# Designing a nanobody against a bacterial transposase DDE domain-containing protein

Target sequence: MKKTRFVSSDPELQLRGRLVRSLGALRKMLPGSFVERRRRCGRPNCRCADGQHLHSQYQLSVLAEGKLKTYNVPAAQAELVRHRVGLHRRFEKAAAMISALNLRRWLRQSKPREQ

Starting nanobody, numbered sequentially along the chain: EVQLVESGGGLVQPGGSLRLSCAASGRTDSIVSMAWFRQAPGQEREFVAGIILFADIILYADSVRGRFTNSRDNSKNTLYLQMNSLRAEDTAVYYCAANTDPTAPYVYDESDYSYWGQGTLVTVSS

Co-folded model of the target and the binder:
């Protein structure tokens, strides 16, 4: 018995459509990098001075106009900011995949000369 | 590097069920998509089911849609293929595959996958 071929009428456009539709869930993305730092505050009377009870400091670092800007993230917002930066990473992957799919289609149809 | 290990294959009667597992290890954070392919004797390897991890997009070959369920456990980097209502034509070696390059966008195409397991045999026979 022969197996049914997977390829439908245009599976590439179906996949592209699904990737594009997935972008809506990413609309609250934040740029940059989210970093958690564990540090001592430098005060001798603080619990963190023993190295066992370090403070968590959360930072968002954004590259804008060629300069790195770093923002303090309140602990109450740390999980939210971490999540929203992750949405941007997903957006970058989706954009790369959509673009690569379009490039392969264009090369196949147009057969341009590579330089 | 990514390593993939399949398990769960075996002998089953028509109409039966099996669940395949694919455990990924190594640099699993770099995986963009994963898929199941299968190859029956004398046949070309064919796409069965796939997943684009960052978007939770799950895809199936027409021949298995409605019978097979592709899913994963994010905490264990494990891809599962639940195979129900098995038929004799489902007999094959099943392979898990992974892709780490988002510029290789064809989830259906085996040439877009760089990492492969050794395969697990599924036999559907009376």
């Amino acid at each position: 018995m022969k197996k049914t071929r997977f390829v439908s009428s245009d599976p590439e456009l179906q996949l592209r459509g699904r990737l594009v539709r997935s972008l809506g869930a990413l609309r609250k993305m934040l740029p940059g990098s989210f970093v958690e730092r564990r540090r001592r505050c430098g005060r001798p009377n603080c619990r963190c001075a023993d190295g066992q009870h370090l403070h968590s400091q959360y930072q968002l670092s954004v590259l804008a106009e060629g300069k790195l800007k770093t923002y303090n993230v309140p602990a109450a917002q740390a999980e939210l900011v971490r999540h929203r930066v992750g949405l941007h990473r997903r957006f970058e992957k989706a954009a790369a995949m959509i673009s690569a799919l379009n490039l392969r289609r264009w090369l196949r149809q147009s057969k341009p000369r590579e330089q | 590097e990514v390593q993939l290990v399949e398990s769960g294959g075996g002998l089953v009667q028509p109409g039966g069920s099996l669940r395949l597992s694919c455990a990924a290890s190594g640099r699993t954070d770099s995986i963009v998509s994963m898929a199941w392919f299968r190859q029956a004797p004398g046949q070309e390897r064919e796409f069965v089911a796939g997943i684009i991890l960052f978007a939770d997009i799950i895809l199936y070959a027409d021949s298995v849609r409605g019978r097979f369920t592709n899913s994963r456990d994010n905490s264990k980097n494990t891809l599962y293929l639940q195979m129900n209502s098995l038929r004799a034509e489902d007999t094959a070696v099943y392979y898990c595959a992974a892709n780490t390059d988002p510029t290789a966008p064809y989830v259906y195409d085996e040439s877009d996958y760089s990492y492969w397991g050794q395969g697990t045999l599924v036999t559907v026979s009376s």

Every structure and binding outcome here comes from computation, and none has been measured.

## The CDR2 patch and its CDR3 neighbours

What happens with I57V and Y108L, given that the binder's Ile57 rests against target Arg18 and Leu19, and its Tyr108 against target Pro11?

Prediction: Binding is greatly reduced in the model, so the starting design remains the running best. Leu108 still meets Pro11, but Val57 reaches only Arg18. Losing that grip on Leu19 may matter, although binder Ile52 and Leu59 gain contacts.

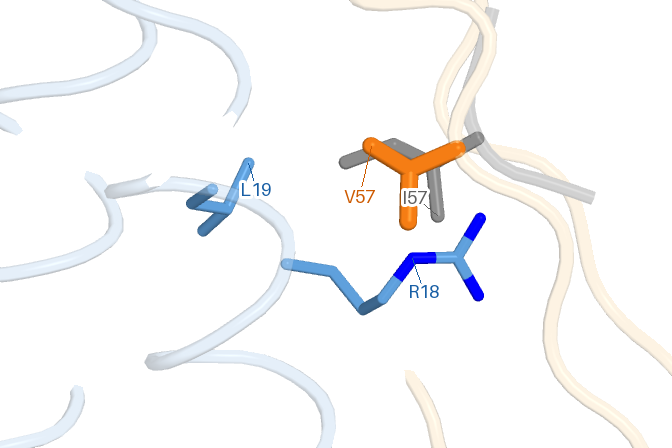
I57V beside Arg18 and Leu19, with the old side chain gray, the new one orange and target residues blue. Here and below, any dashes link polar atoms that lie close in one sampled model; only those that persist from model to model count as bonds in the text.

Could a charge serve at binder position 57, next to target Arg18? I57D comes with V107M, whose original valine only grazes target Leu15.

Prediction: This design is far less likely to bind, by the model, which finds no reliable pose. Aspartate can pair with arginine, but probably makes a poor neighbour for the target's oily Leu19.

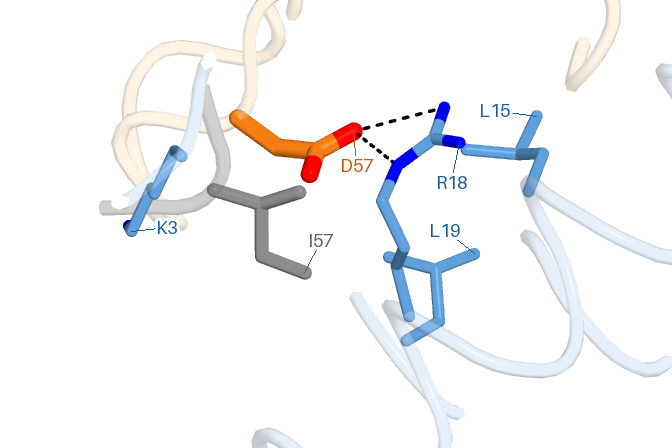
I57D near target Leu15, Arg18 and Leu19.

What if both swaps stay nonpolar? I57P replaces the same isoleucine, while I52L reshapes one lying against target Leu15 and Met97.

Prediction: Predicted binding falls sharply, and the binder's placement is uncertain. Proline restricts the backbone and may distort CDR2, though the leucine could contribute.

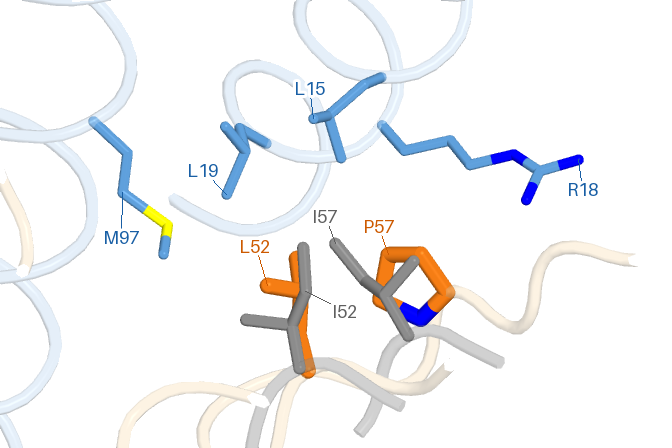
I52L and I57P with target Leu15, Arg18, Leu19 and Met97.

Binder Pro105 nestles among target Met97, Ala100, Leu101 and Arg104. How does P105I fare alongside I52E, which replaces the isoleucine touching Leu15 and Met97?

Prediction: Modelled binding is much reduced, with no dependable structure. Burying glutamate among hydrophobic side chains is a plausible cost.

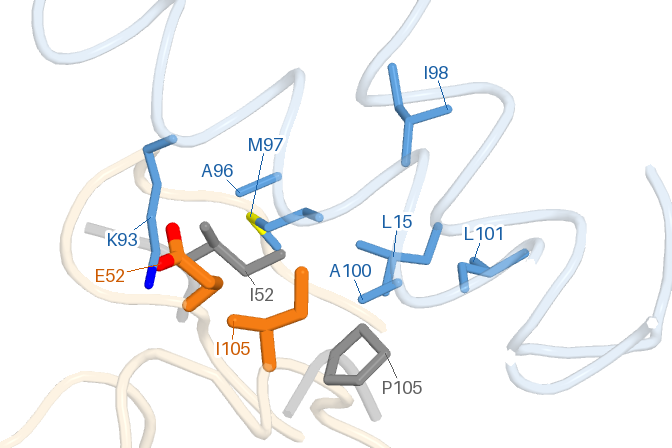
P105I and I52E amid target Leu15, Met97, Ala100 and Leu101.

What about L59P with Y108S? Binder Leu59 only brushes target Leu15 and Arg18, while Tyr108 leans on target Pro11.

Prediction: The model rates binding far less likely and cannot settle on a pose. Proline might disturb the backbone, and serine offers Pro11 little surface.

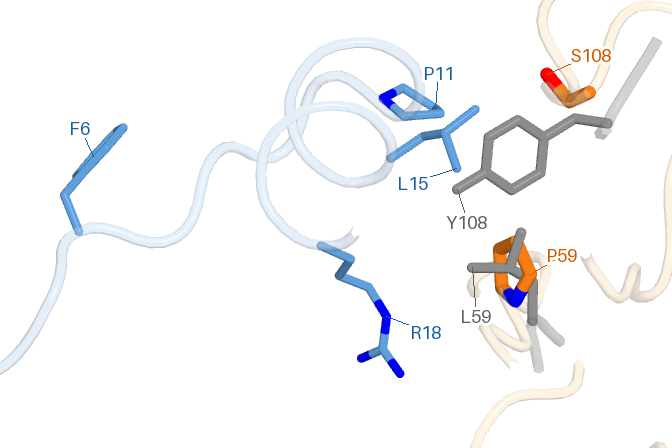
Y108S and L59P near target Pro11, Leu15 and Arg18.

Binder Phe54 touches target Leu19, Lys93, Ala94 and Met97, and makes a backbone hydrogen bond to Arg90. What follows from F54E, together with L59Q at the lightly engaged leucine?

Prediction: A large drop in predicted binding leaves no trustworthy pose. Despite the positive charges nearby, glutamate probably cannot replace the ring's broad nonpolar surface.

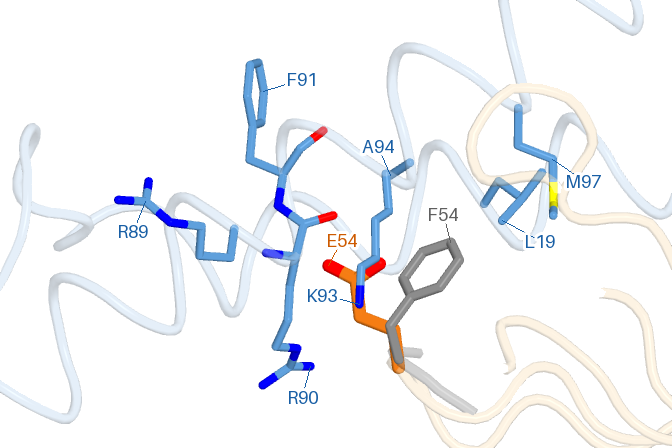
F54E, overlaid on the earlier design's pose, among target Leu19, Arg90, Lys93 and Met97.

## Along the target helix from Arg90 to Arg104

Binder Thr103 skims target Ala100. What do T103L and Y108F do, the latter removing the hydroxyl from the ring on target Pro11?

Prediction: Predicted binding is essentially unchanged, and the start stays the running best. Phe108 keeps Pro11, suggesting the hydroxyl is dispensable, while Leu103 just reaches target Ala96 and Ala100. Binder Asp109 gains a salt bridge to target Arg104.

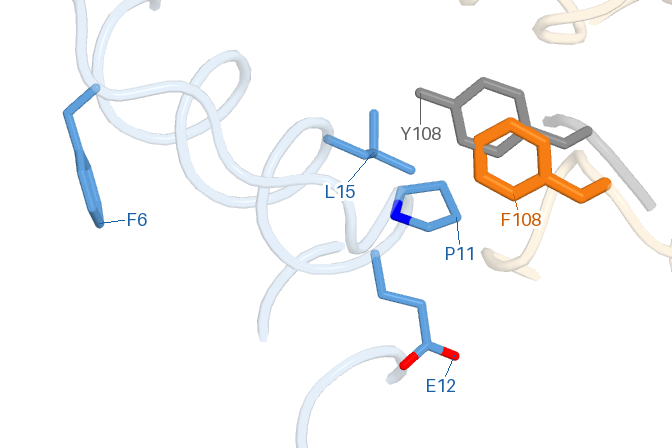
Y108F beside target Phe6, Pro11, Glu12 and Leu15.

Binder Phe54 and Pro105 both touch target Met97 and its neighbours. How does the model respond to F54L with P105R?

Prediction: It finds binding far less likely and gives no credible pose. Leucine may underfill the ring's site, or arginine may suit the largely nonpolar proline site poorly.

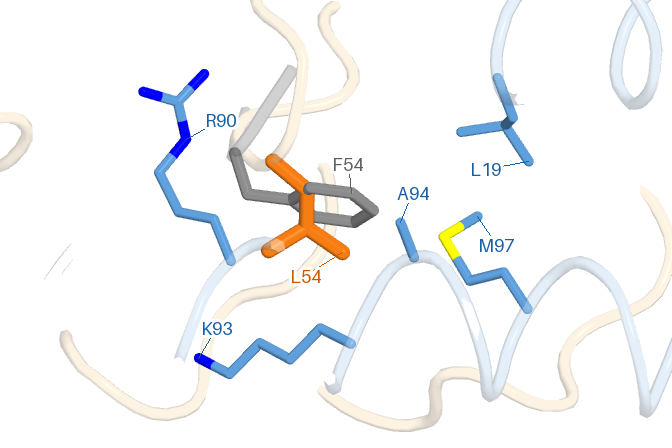
F54L among target Leu19, Arg90, Lys93, Ala94 and Met97.

What of S33T with T103Y? Binder Ser33, in CDR1, has no consistent target contact, and Thr103 has only its glancing one with target Ala100.

Prediction: Predicted binding is improved, and both swaps enter the running best. Tyr103 lies across target Ala96 and Ala100, while Thr33 grazes Met97. Binder Leu59 now engages target Leu15, and binder Ile52 takes over target Leu19 from Phe54. The small alanines plausibly leave room for a flat ring, though neither swap is tested alone.

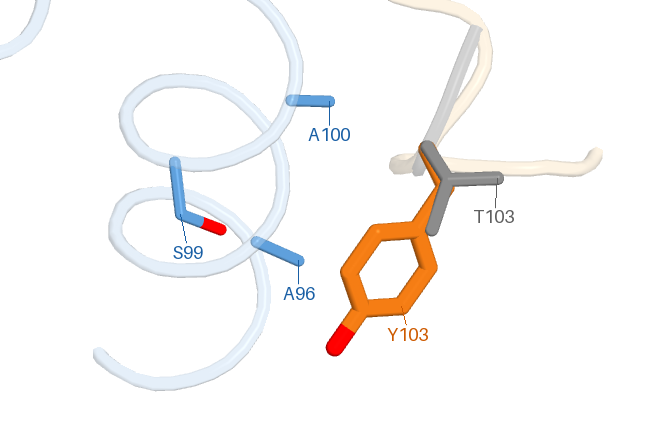
T103Y beside target Ala96, Ser99 and Ala100.

Can a tyrosine move one place along CDR3? P105Y replaces the proline on target Met97, Ala100, Leu101 and Arg104. Y106Q removes a ring that touches the last two and hydrogen-bonds to target Glu12.

Prediction: Modelled binding holds about level, and neither swap is kept. Tyr105 retains the proline's partners and takes over the bond to Glu12, while Gln106 hardly reaches Arg104. One tyrosine seems to compensate for the other.

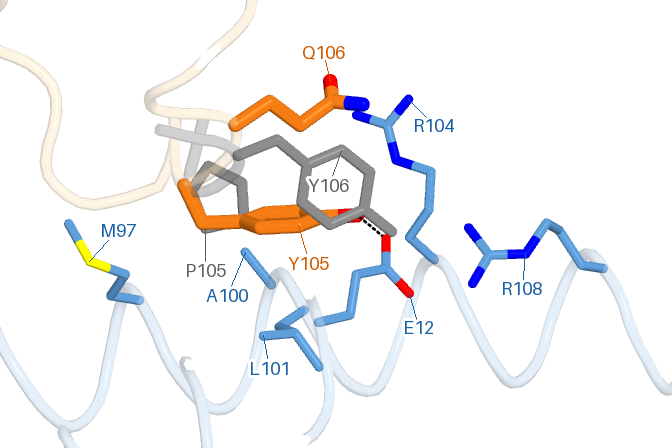
P105Y and Y106Q with target Glu12, Met97, Leu101 and Arg104.

Binder Ile52 now touches target Leu19 and Met97, and binder Ala104 brushes target Arg104. What comes of I52E with A104Y?

Prediction: Computed binding is greatly reduced, and the pose is unresolved. A charge in hydrophobic surroundings is again suspect, though the tyrosine's bulk could also interfere.

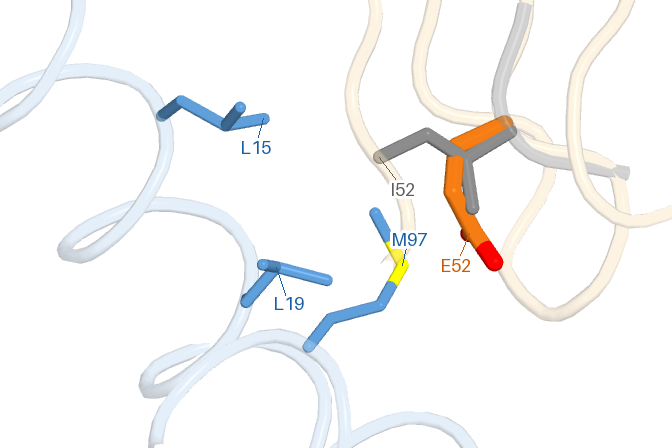
I52E, overlaid on the earlier design's pose, near target Leu15, Leu19 and Met97.

What if isoleucine replaces both the binder's tyrosine on target Ala96 and Ala100 and its proline on the adjoining stretch of helix, giving Y103I and P105I?

Prediction: The design is less likely to bind, by the model. Ile103 only skims Ala100, and Ile105 loses target Met97 and Arg104. Binder Tyr106 also loses its hydrogen bond. Side chains that branch near the backbone may fit this surface poorly.

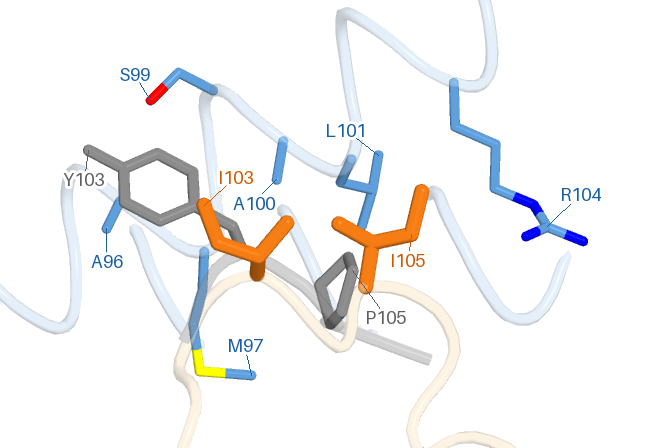
Y103I and P105I along target Ala96, Met97, Ala100 and Leu101.

## Around the target's Leu15, Leu19 and Met97

Binder Val107 sits against target Leu15 in the running best. What happens when V107N accompanies I52L, at the isoleucine touching target Leu19 and Met97?

Prediction: Predicted binding is reduced. Leu52 keeps both partners and adds Leu15, but Asn107 makes no lasting contact, and binder Tyr106 loses its bond to target Glu12. Trading nonpolar valine for a polar amide may be the cost.

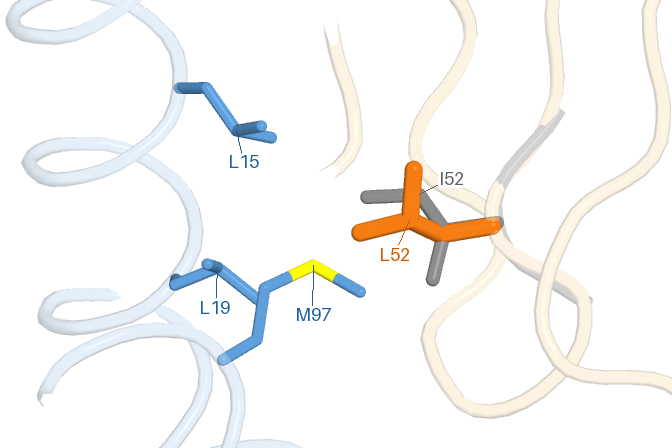
I52L with target Leu15, Leu19 and Met97.

How do two small branched residues fare? I57T replaces the isoleucine on target Arg18 and Leu19, and P105V the proline spanning target Met97 to Arg104.

Prediction: Binding becomes far less likely, by the model. Thr57 keeps only Arg18 and Val105 only Met97, so the loss probably reflects thinner packing on both helices.

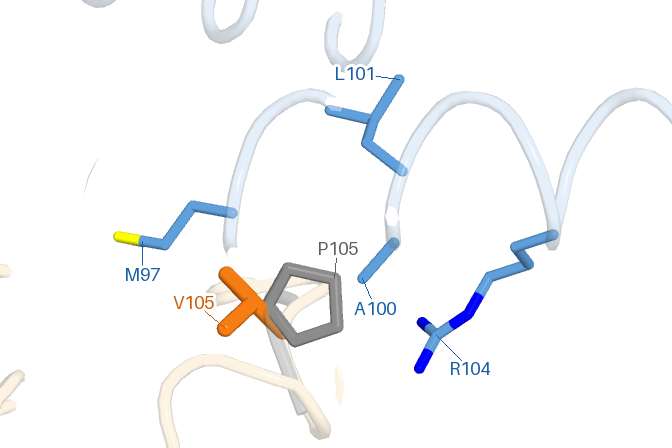
P105V beside target Met97, Ala100, Leu101 and Arg104.

Can the next CDR2 positions turn polar through I58T and L59S? Binder Ile58 makes a backbone hydrogen bond to target Arg18, and binder Leu59 rests on target Leu15.

Prediction: There is little change in predicted binding, and the running best stands. Thr58 preserves the bond, as expected of a backbone contact. Ser59 gives up Leu15, apparently at little cost.

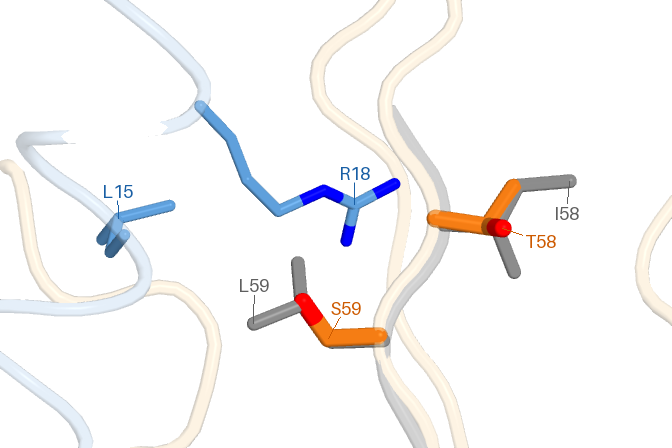
I58T and L59S near target Leu15 and Arg18.

What about I52V with Y106R? One trims the isoleucine on target Leu19 and Met97, and the other puts a positive charge where tyrosine meets target Glu12, Leu101 and Arg104.

Prediction: This design is more likely to bind, by the model, and becomes the running best. Val52 keeps only Met97. Arg106 lies against Arg104 despite their like charges, and binder Asp112 loses its salt bridge to that target arginine. These contacts do not explain the gain.

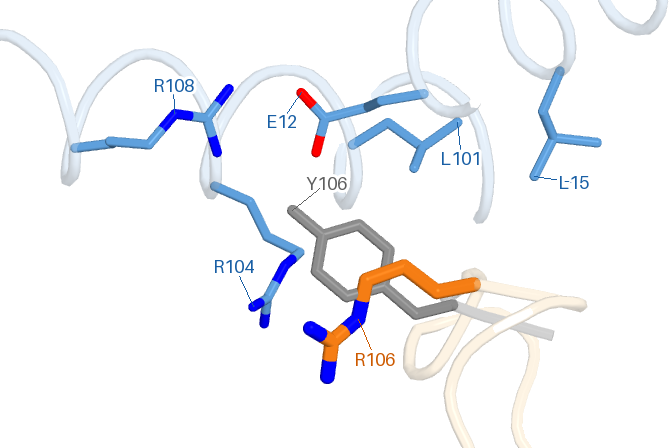
Y106R among target Glu12, Leu101, Arg104 and Arg108.

Can a phenylalanine move between loops? F54D removes the ring on target Arg90, Lys93, Ala94 and Met97, while P105F adds one where proline meets target Met97, Ala100 and Leu101.

Prediction: Predicted binding is greatly reduced, and neither swap is kept. The pose shifts, with Asp54 forming a salt bridge to Lys93 and Phe105 reaching target Leu15 and Leu19. These new contacts seemingly cannot repay the lost packing at position 54.

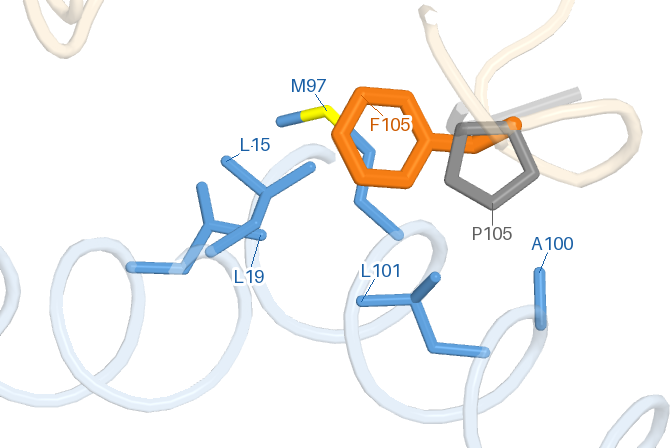
P105F amid target Leu15, Leu19, Met97 and Leu101.

## The whole interface

The overall best carries S33T, I52V, T103Y and Y106R, and its predicted binding is greatly improved over the start, with a confidently modelled interface.

Final sequence: EVQLVESGGGLVQPGGSLRLSCAASGRTDSIVTMAWFRQAPGQEREFVAGIVLFADIILYADSVRGRFTNSRDNSKNTLYLQMNSLRAEDTAVYYCAANTDPYAPRVYDESDYSYWGQGTLVTVSS

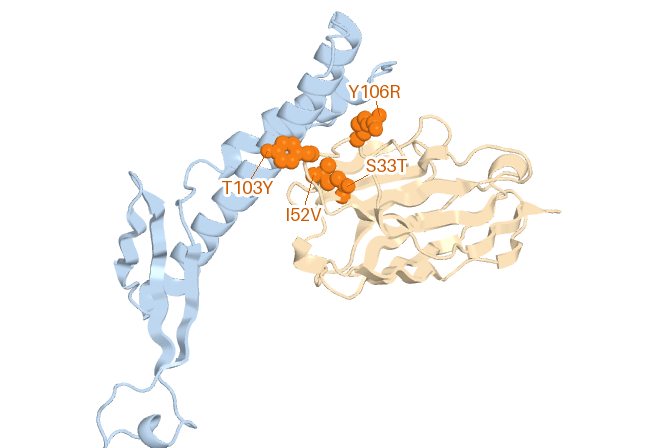
The final complex, with the target pale blue, the binder pale orange and side chains that differ from the start as orange spheres.

The predictions favor mostly nonpolar cover for the target's helices. In CDR2, that means aromatic Phe54 against target Arg90, Lys93, Ala94 and Met97, Ile57 spanning target Arg18 and Leu19, and a compact hydrophobic residue at 52 on Met97. Binder position 58 bonds through its backbone and, like 59, tolerates a small polar side chain.

In CDR3, they favor Pro102 and Tyr103 on target Ala96, Pro105 on target Met97, Ala100 and Leu101, Val107 on target Leu15, and a ring at 108 on target Pro11. Tyrosine is tolerated at binder position 105 alongside Gln106, while Arg106 is favored alongside Val52.

Because the swaps come in pairs, individual blame remains an inference. Still, the predictions argue against acidic residues at binder positions 52 and 54, shorter side chains at 57, new prolines in CDR2, and valine, isoleucine or arginine at 105.